# Fitting an antibody to an acidic face of a response regulator

An acidic surface with greasy patches poses a chemical problem: a binder must cover the hydrophobic side chains without stranding nearby carboxylates, which give up water reluctantly. That was the problem on this target, a two-component system response regulator from Verrucomicrobiota. The structures and binding effects described here were all computed predictions, not measurements.

Target sequence: MKQRLLIVDDEPQIRELLGMFLEQKGFEIYRAGTAQECLDRVKASHPDLVVLDINLAGEDGLEVLVQIKELRPITKVVMLTGMGFLEDLLKEALNKGADGYVSKVLPMDELLAAIRRILPAA

Starting antibody Fv: VH: EVQLVESGGGVVQPGGSLRLSCAVSGFTFSGLFSHWVRQAPGKGLDWVSLIYGSTGKTYYADSVKGRFTISRDSSKNSLYLQMNSLRTEDTALYYCAKHEKIKDHFFYFNVLIWGQGTMVTVSS VL: DIQMTQSPSSLSASVGDRVTITCRASQSVEENLNWYQQKPGKAPKLLIYVAYELASGVPSRFSGSGSGTDFTLTISSLQPEDFATYYCQQNKKYGMTFGPGTKVDIK

Predicted starting complex, target first:
Amino acid sequence: MKQRLLIVDDEPQIRELLGMFLEQKGFEIYRAGTAQECLDRVKASHPDLVVLDINLAGEDGLEVLVQIKELRPITKVVMLTGMGFLEDLLKEALNKGADGYVSKVLPMDELLAAIRRILPAA
Amino acid sequence: EVQLVESGGGVVQPGGSLRLSCAVSGFTFSGLFSHWVRQAPGKGLDWVSLIYGSTGKTYYADSVKGRFTISRDSSKNSLYLQMNSLRTEDTALYYCAKHEKIKDHFFYFNVLIWGQGTMVTVSS
Amino acid sequence: DIQMTQSPSSLSASVGDRVTITCRASQSVEENLNWYQQKPGKAPKLLIYVAYELASGVPSRFSGSGSGTDFTLTISSLQPEDFATYYCQQNKKYGMTFGPGTKVDIK
């Protein structure tokens, strides 16, 4: 069975771009544009991994991370960030239960590599 | 679309106190990073403090730690800086700054947007 | 905290000159370095982010390079509106710090 990924980003073009890229790599893709949509899809679809933007239309992605882990502790979460506090944000994300952390300045292959480290056997 | 307006500056004697405000408009308050940055007349930019996250975690420059307190009120969409035990070296234009999402290449990046500043003068 | 330094502290140049400003961090900030332009009486304006990417609306005569601890801002052909003070700023860690600034004056 295909591993299930939830892509959470408030920009439709980015959701579609990442979704298409990862779908071509053999994943089943779910999408959310808000914190509430993200939590609803975690409940309904039980994704194996969530790719979560830290700045979600002005909402705090680190708080959404905490809520995902409260709902389903086994769901993996990789944070995406364009924020400049990468080292301190990494510490905070790890303390809140994140499984990975990728800067948006890196190529999409770096996100894929992080996902494959966390979900081997894809 | 996002606008930051600082207020509460003025002239105060050493040892005094002031409270700066920053009204944020053009979006719903998010709990993401908000900063105070200052600039003494004729000098460079000096980061002062930040507050972030829904829990309101704070961090301060060593030069102001223990004297300044950053806070925010999400119901008023406002950021504050309480300044106590003011010294002459605290004289500066105080900017409020907040992260805004901009699009570039394949991803959005968070960069700082700035208000115009409010002047604080500490002199006898 | 990460200390930032800039060189030179000031320079005088003519319209059309190539200007180079350097910035050094006390420890690696990787590519987490921004450049700002500030004119008198105005708030700082973002020019370059992630060491080399131009902010929206910034003319192509501006460029940034570097990684780790050493960074450069270049203006390929100085224009009258480019006379200002330029700051580098690291944003790898909380307590983001600014360089002391480089003032570019008309010769």
């Amino acid at each position: 069975m295909k591993q299930r990924l939830l892509i959470v980003d408030d920009e439709p073009q980015i959701r579609e771009l990442l979704g298409m890229f990862l779908e071509q790599k053999g994943f089943e893709i779910y999408r959310a544009g808000t914190a509430q949509e993200c939590l609803d899809r975690v409940k309904a679809s039980h994704p194996d991994l969530v790719v979560l933007d830290i700045n979600l239309a002005g909402e705090d992605g680190l708080e959404v991370l905490v809520q995902i882990k409260e709902l389903r502790p086994i769901t993996k979460v990789v944070m995406l960030t364009g924020m400049g506090f990468l080292e301190d944000l990494l510490k905070e994300a790890l303390n809140k239960g994140a499984d990975g952390y990728v800067s948006k300045v890196l190529p999409m292959d770096e996100l894929l590599a992080a996902i494959r480290r966390i979900l081997p056997a894809a | 679309e996002v606008q930051l307006v600082e207020s509460g500056g003025g002239v105060v004697q050493p040892g005094g106190s002031l409270r700066l405000s920053c009204a944020v408009s053009g979006f719903t308050f998010s709990g993401l990073f908000s900063h105070w940055v200052r600039q003494a007349p004729g000098k460079g930019l000096d980061w002062v403090s930040l507050i972030y996250g829904s829990t309101g975690k704070t961090y301060y420059a060593d030069s102001v730690k223990g004297r300044f307190t950053i806070s925010r009120d999400s119901s008023k969409n406002s950021l504050y800086l309480q300044m106590n035990s003011l010294r002459t070296e605290d004289t500066a234009l105080y900017y409020c700054a907040k992260h805004e999402k901009i699009k570039d290449h394949f991803f959005y990046f968070n960069v700082l947007i700035w208000g115009q500043g409010t002047m604080v003068t500490v002199s006898s | 905290d990460i200390q930032m330094t800039q060189s030179p502290s000031s320079l005088s140049a003519s319209v059309g000159d190539r200007v180079t400003i350097t910035c050094r961090a006390s420890q690696s900030v990787e590519e987490n370095l921004n450049w700002y332009q500030q004119k008198p009486g105005k708030a700082p304006k973002l020019l370059i982010y992630v060491a080399y990417e131009l902010a929206s609306g910034v003319p192509s005569r501006f460029s940034g390079s570097g990684s780790g601890t050493d960074f450069t801002l270049t203006i390929s052909s100085l224009q009258p509106e480019d006379f200002a003070t330029y700051y580098c700023q690291q944003n790898k860690k909380y307590g983001m710090t600014f360089g002391p600034g480089t003032k570019v004056d008309i010769k």

HC and LC mark the antibody's heavy and light chains, each numbered sequentially. Every step was built on the baseline, the best design up to that point.

1. The swap LC N91R replaced an asparagine in CDR-L3 that packed on target Gly84 and shared a backbone hydrogen bond with target Phe85. The predicted consequence was a loss of binding. The variant had no reliable pose, perhaps because arginine was too long for a spot so close to the target's backbone.

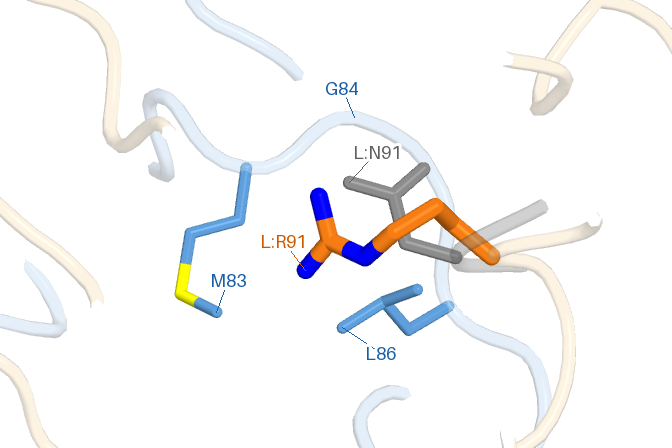
LC N91R near target Met83, Gly84 and Leu86, with the old side chain gray, the new one orange and target residues blue. The close-ups each come from a single predicted structure, whose polar contacts are dashed; some don't hold up in repeat predictions, and the text doesn't count them.

2. This step combined HC L32R/S54Y/K103Q with LC K92R. HC Leu32 had rested on target Asn55 and Asp60, HC Ser54 had grazed Asp60 and Glu63, and HC Lys103 had hydrogen-bonded to Gln13. LC Lys92 had backbone bonds to target Leu86 and Glu87. Binding was predicted to be worse than the baseline's. No dependable complex emerged, and no single swap could be blamed.

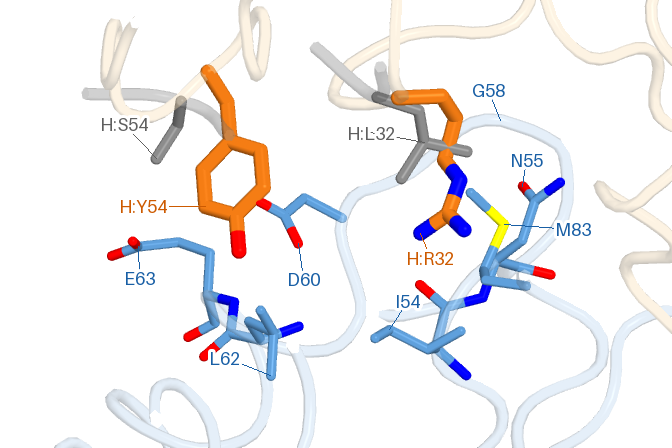
HC S54Y/L32R laid onto the baseline pose, near target Asn55, Asp60 and Glu63.

3. HC L32R returned alongside LC K93R/Y94W. While HC Leu32 lay against target Asn55 and Asp60, LC Lys93 formed a salt bridge with Glu87. LC Tyr94 packed on target Phe85 and Asp88, its backbone bonding to the latter. Modelled affinity fell, and the pose became uncertain. Each new side chain was bulkier, so crowding was one possible cause.

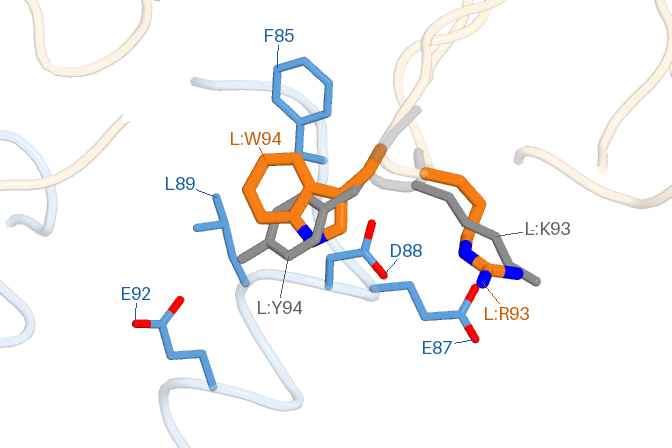
LC Y94W/K93R beside target Phe85, Glu87 and Asp88.

4. LC Y94H changed only the ring lying against target Phe85 and Asp88. In silico, affinity declined relative to the baseline. The model could not place the variant with confidence; histidine, smaller and more polar, may have been a poorer partner for Phe85.

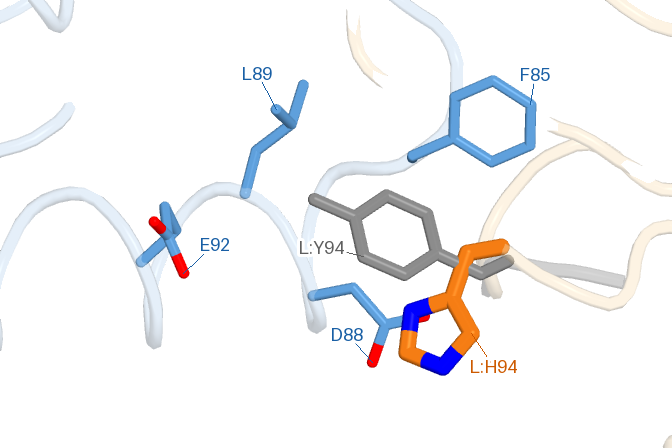
LC Y94H laid onto the baseline pose, near target Phe85, Asp88 and Leu89.

5. Next came HC F107L with LC K92D/Y94Q. HC Phe107, in CDR-H3, had covered target Leu18, Lys104 and Met108. LC Lys92 had lain along target Leu86 and Glu87, and LC Tyr94 against Phe85 and Asp88. The forecast was weaker binding, with no settled pose. A new carboxylate near target Glu87 or the missing ring at LC 94 could have been responsible, but the swaps were not separated.

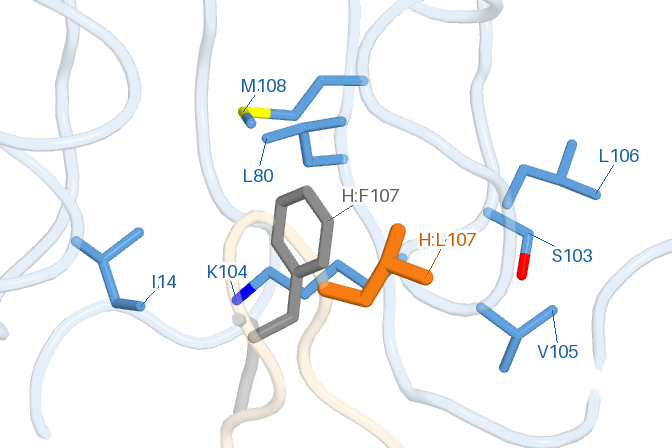
HC F107L laid onto the baseline pose, near target Ile14, Lys104 and Met108.

6. HC K101N replaced a CDR-H3 lysine that formed salt bridges with target Asp9, Asp10 and Asp53 and bonded to the Asn55 backbone, despite the like charge of target Lys104 nearby. The variant was judged a worse binder in the model, and its placement was unreliable. A short, neutral amide presumably could not satisfy the aspartate cluster.

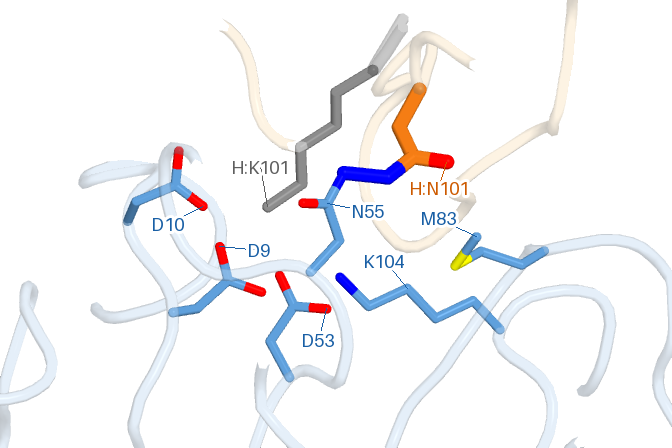
HC K101N at target Asp9, Asp10 and Asp53.

7. HC F33M/F107I/Y108W was paired with LC K93P. HC Phe33 had packed on target Met83, Phe85 and Leu89, HC Phe107 on Leu18, Lys104 and Met108, and HC Tyr108 on Glu11 and Ile14. LC Lys93 had paired with target Glu87. Expected affinity dropped. No trustworthy pose remained to show whether altered packing, the missing charge or proline's rigid backbone mattered most.

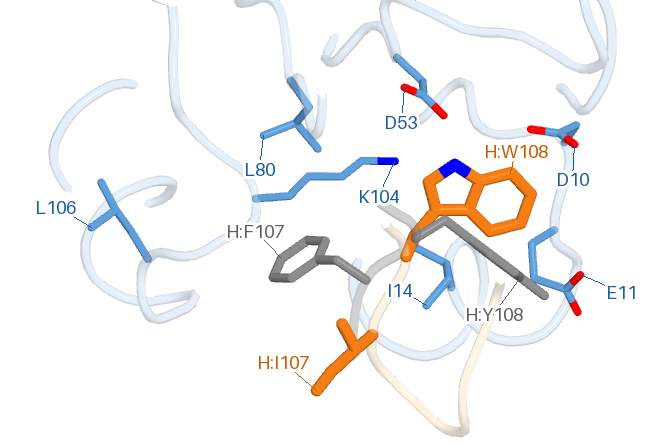
HC Y108W/F107I laid onto the baseline pose, near target Glu11, Ile14 and Lys104.

8. LC Y94F removed just the hydroxyl from the ring beside target Phe85 and Asp88. Computed affinity improved, and this variant became the baseline. Phenylalanine kept the same packing and backbone bond, so the contacts did not explain the gain, though they suggested the hydroxyl was dispensable.

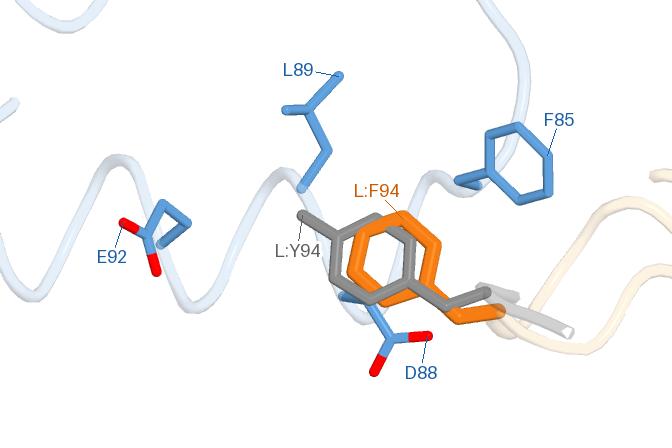
LC Y94F beside target Phe85, Asp88 and Leu89.

9. HC G31T/G53Y/S54D altered CDR-H1 and CDR-H2. HC Gly31 had no consistent contact, HC Gly53 brushed target Asp60, and HC Ser54 now hydrogen-bonded to Asp60 through both backbone and side chain. The predicted result was a large loss of binding, with no credible pose. An aspartate facing Asp60 would likely be repelled, although replacing the glycines may also have strained the loops.

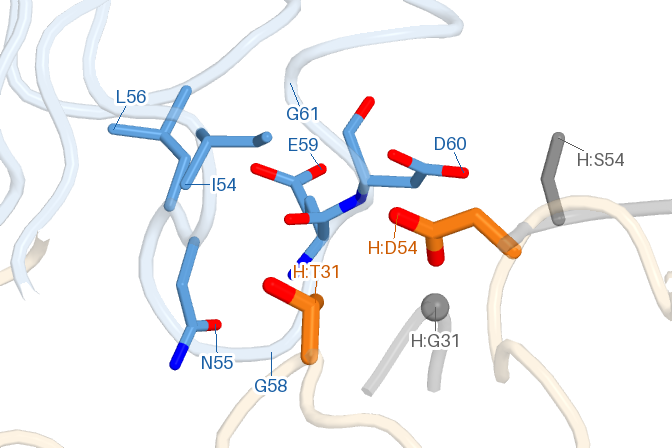
HC S54D/G31T laid onto the baseline pose, near target Gly58, Glu59 and Asp60.

10. HC S30R/Y52R/Y108G came with LC N32Y. In the baseline, HC Ser30 packed on target Gly58, HC Tyr52 only skimmed Glu92, and HC Tyr108 no longer held a steady contact. LC Asn32, in CDR-L1, touched target Leu86. Binding was predicted to be better, and all these swaps were carried forward. HC Arg52 bridged target Asp60 and Glu92, though close to Lys96, while LC Tyr32 covered Gly84 and Leu86 and hydrogen-bonded to Ser103. HC Arg30 and Gly108 made only glancing contacts, and HC Lys57 lost its salt bridge to target Glu92. The new charge pairing and broader packing were plausible contributors, neither tested alone.

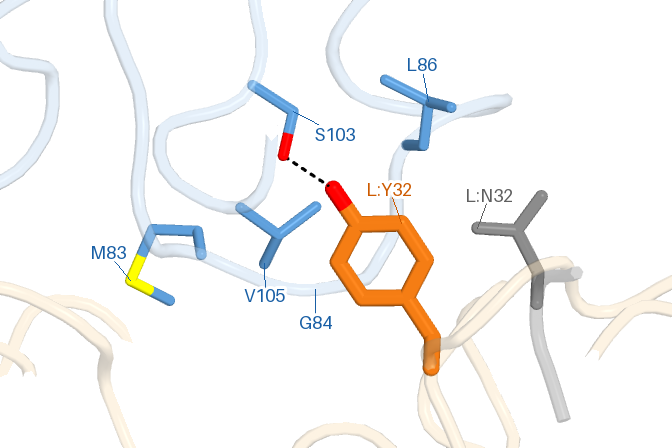
LC N32Y near target Gly84, Leu86 and Ser103.

11. HC H99V/K103H/F106E/F109Q reworked CDR-H3. HC His99 had packed on target Met83 and Phe85, HC Lys103 had grazed Glu11, HC Phe106 now lay on Val105, and HC Phe109 on Gly82 and Val105. Modelled affinity went down. HC His103 settled against target Glu11, but the other new side chains hardly reached the target. Lost ring packing probably outweighed that added contact.

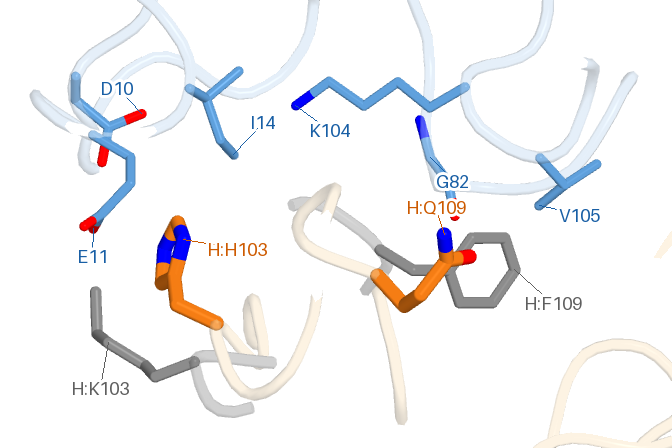
HC F109Q/K103H near target Glu11, Gly82 and Val105.

12. HC K101V/F107I/F109I put branched aliphatic residues into the same loop. HC Lys101 had engaged the target's aspartate cluster, HC Phe107 now rested on Ile14, and HC Phe109 on Gly82 and Val105. In silico, affinity was lower than the baseline's. HC Val101 merely brushed target Asn55, HC Ile107 packed on Lys104, and HC Ile109 kept only Val105. Given step 6, the vanished salt bridges were the likeliest cause.

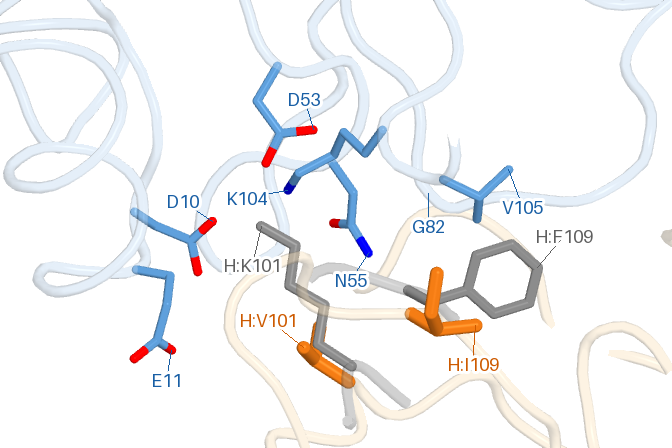
HC K101V/F109I near target Asp10, Asp53 and Val105.

13. LC F94Y restored the hydroxyl to the ring against target Phe85 and Asp88. The model found essentially no difference in binding, so the baseline kept phenylalanine. Tyrosine made the same contacts. Either six-membered ring seemed to fit, and the advantage in step 8 may have depended on the rest of the design.

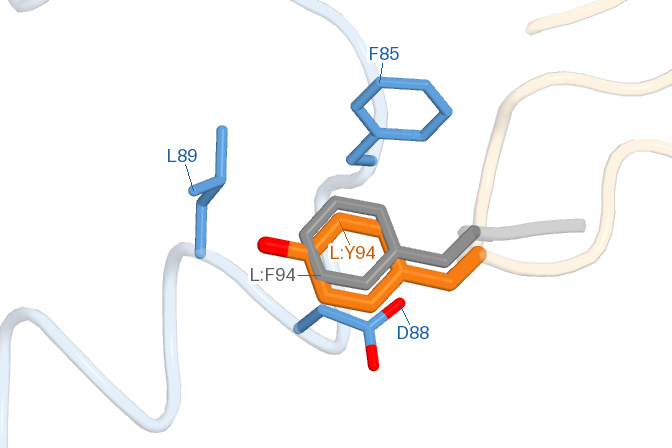
LC F94Y beside target Phe85, Asp88 and Leu89.

14. HC R30P replaced an arginine that lightly touched target Ala57 and Gly58. Predicted binding was about equivalent, and the baseline stayed as it was. Proline made no lasting contact, which suggested that this position was peripheral and that the arginine had contributed little in step 10.

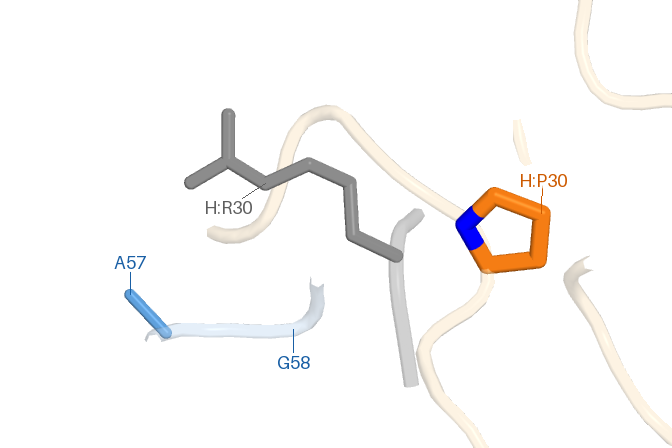
HC R30P near target Ala57 and Gly58.

15. In HC G31A/F107L/F109Y, the old glycine had no steady partner, HC Phe107 lay on target Ile14, and HC Phe109 on Gly82 and Val105. Expected affinity rose, making this the baseline. HC Leu107 packed on target Leu18, Lys104 and Met108 and gained a backbone bond to Lys104. HC Tyr109 kept its predecessor's contacts and HC Ala31 grazed target Gly58, while LC Tyr32 lost its bond to Ser103. The leucine's fit was a likely contributor, but the same swap had been part of step 5's predicted loss and was never tried alone.

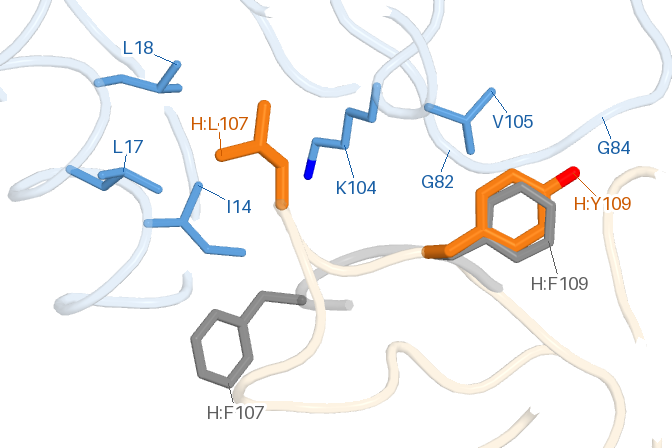
HC F107L/F109Y near target Leu18, Lys104 and Val105.

That design was the best overall, carrying HC S30R/G31A/Y52R/F107L/Y108G/F109Y and LC N32Y/Y94F. It was predicted to bind far better than the starting antibody, with a confidently modelled interface.

Final sequence: VH: EVQLVESGGGVVQPGGSLRLSCAVSGFTFRALFSHWVRQAPGKGLDWVSLIRGSTGKTYYADSVKGRFTISRDSSKNSLYLQMNSLRTEDTALYYCAKHEKIKDHFLGYNVLIWGQGTMVTVSS VL: DIQMTQSPSSLSASVGDRVTITCRASQSVEEYLNWYQQKPGKAPKLLIYVAYELASGVPSRFSGSGSGTDFTLTISSLQPEDFATYYCQQNKKFGMTFGPGTKVDIK

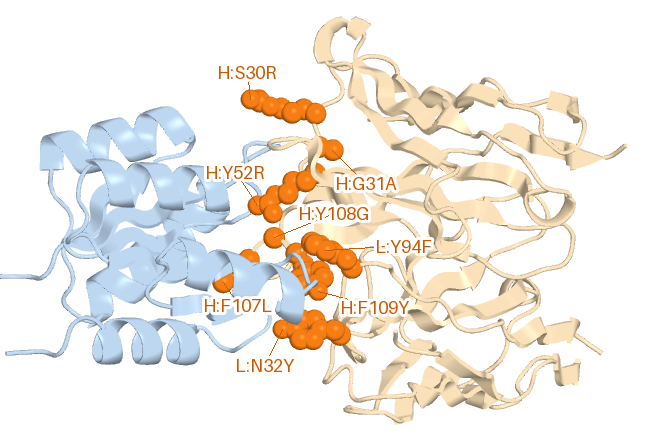
The final complex, with the target pale blue, the binder pale orange and side chains that differ from the start shown as orange spheres.

The predictions favored positive charge aimed at particular carboxylates. The clearest case was HC Lys101 in the target's Asp9, Asp10 and Asp53 cluster. With less direct support, they favored HC Arg52 between target Asp60 and Glu92, and a small hydrogen-bond donor at HC 54 beside Asp60.

For packing, they favored rings around target Met83 and Phe85: HC Phe33, HC His99, and phenylalanine or tyrosine at LC 94. The best design also placed LC Tyr32 on target Leu86, HC Leu107 by Leu18 and Met108, and an aromatic HC 109 on Val105. HC Asn110 and LC 91, 92 and 94 held the target's Gly82 to Asp88 stretch through backbone hydrogen bonds.

The predictions argued against neutralizing HC 101, putting arginine at LC 91 or putting histidine at LC 94. On the weaker evidence of combined swaps, they also disfavored arginine at HC 32, stripping several rings from CDR-H3 at once, and setting acidic side chains against target Asp60 or Glu87.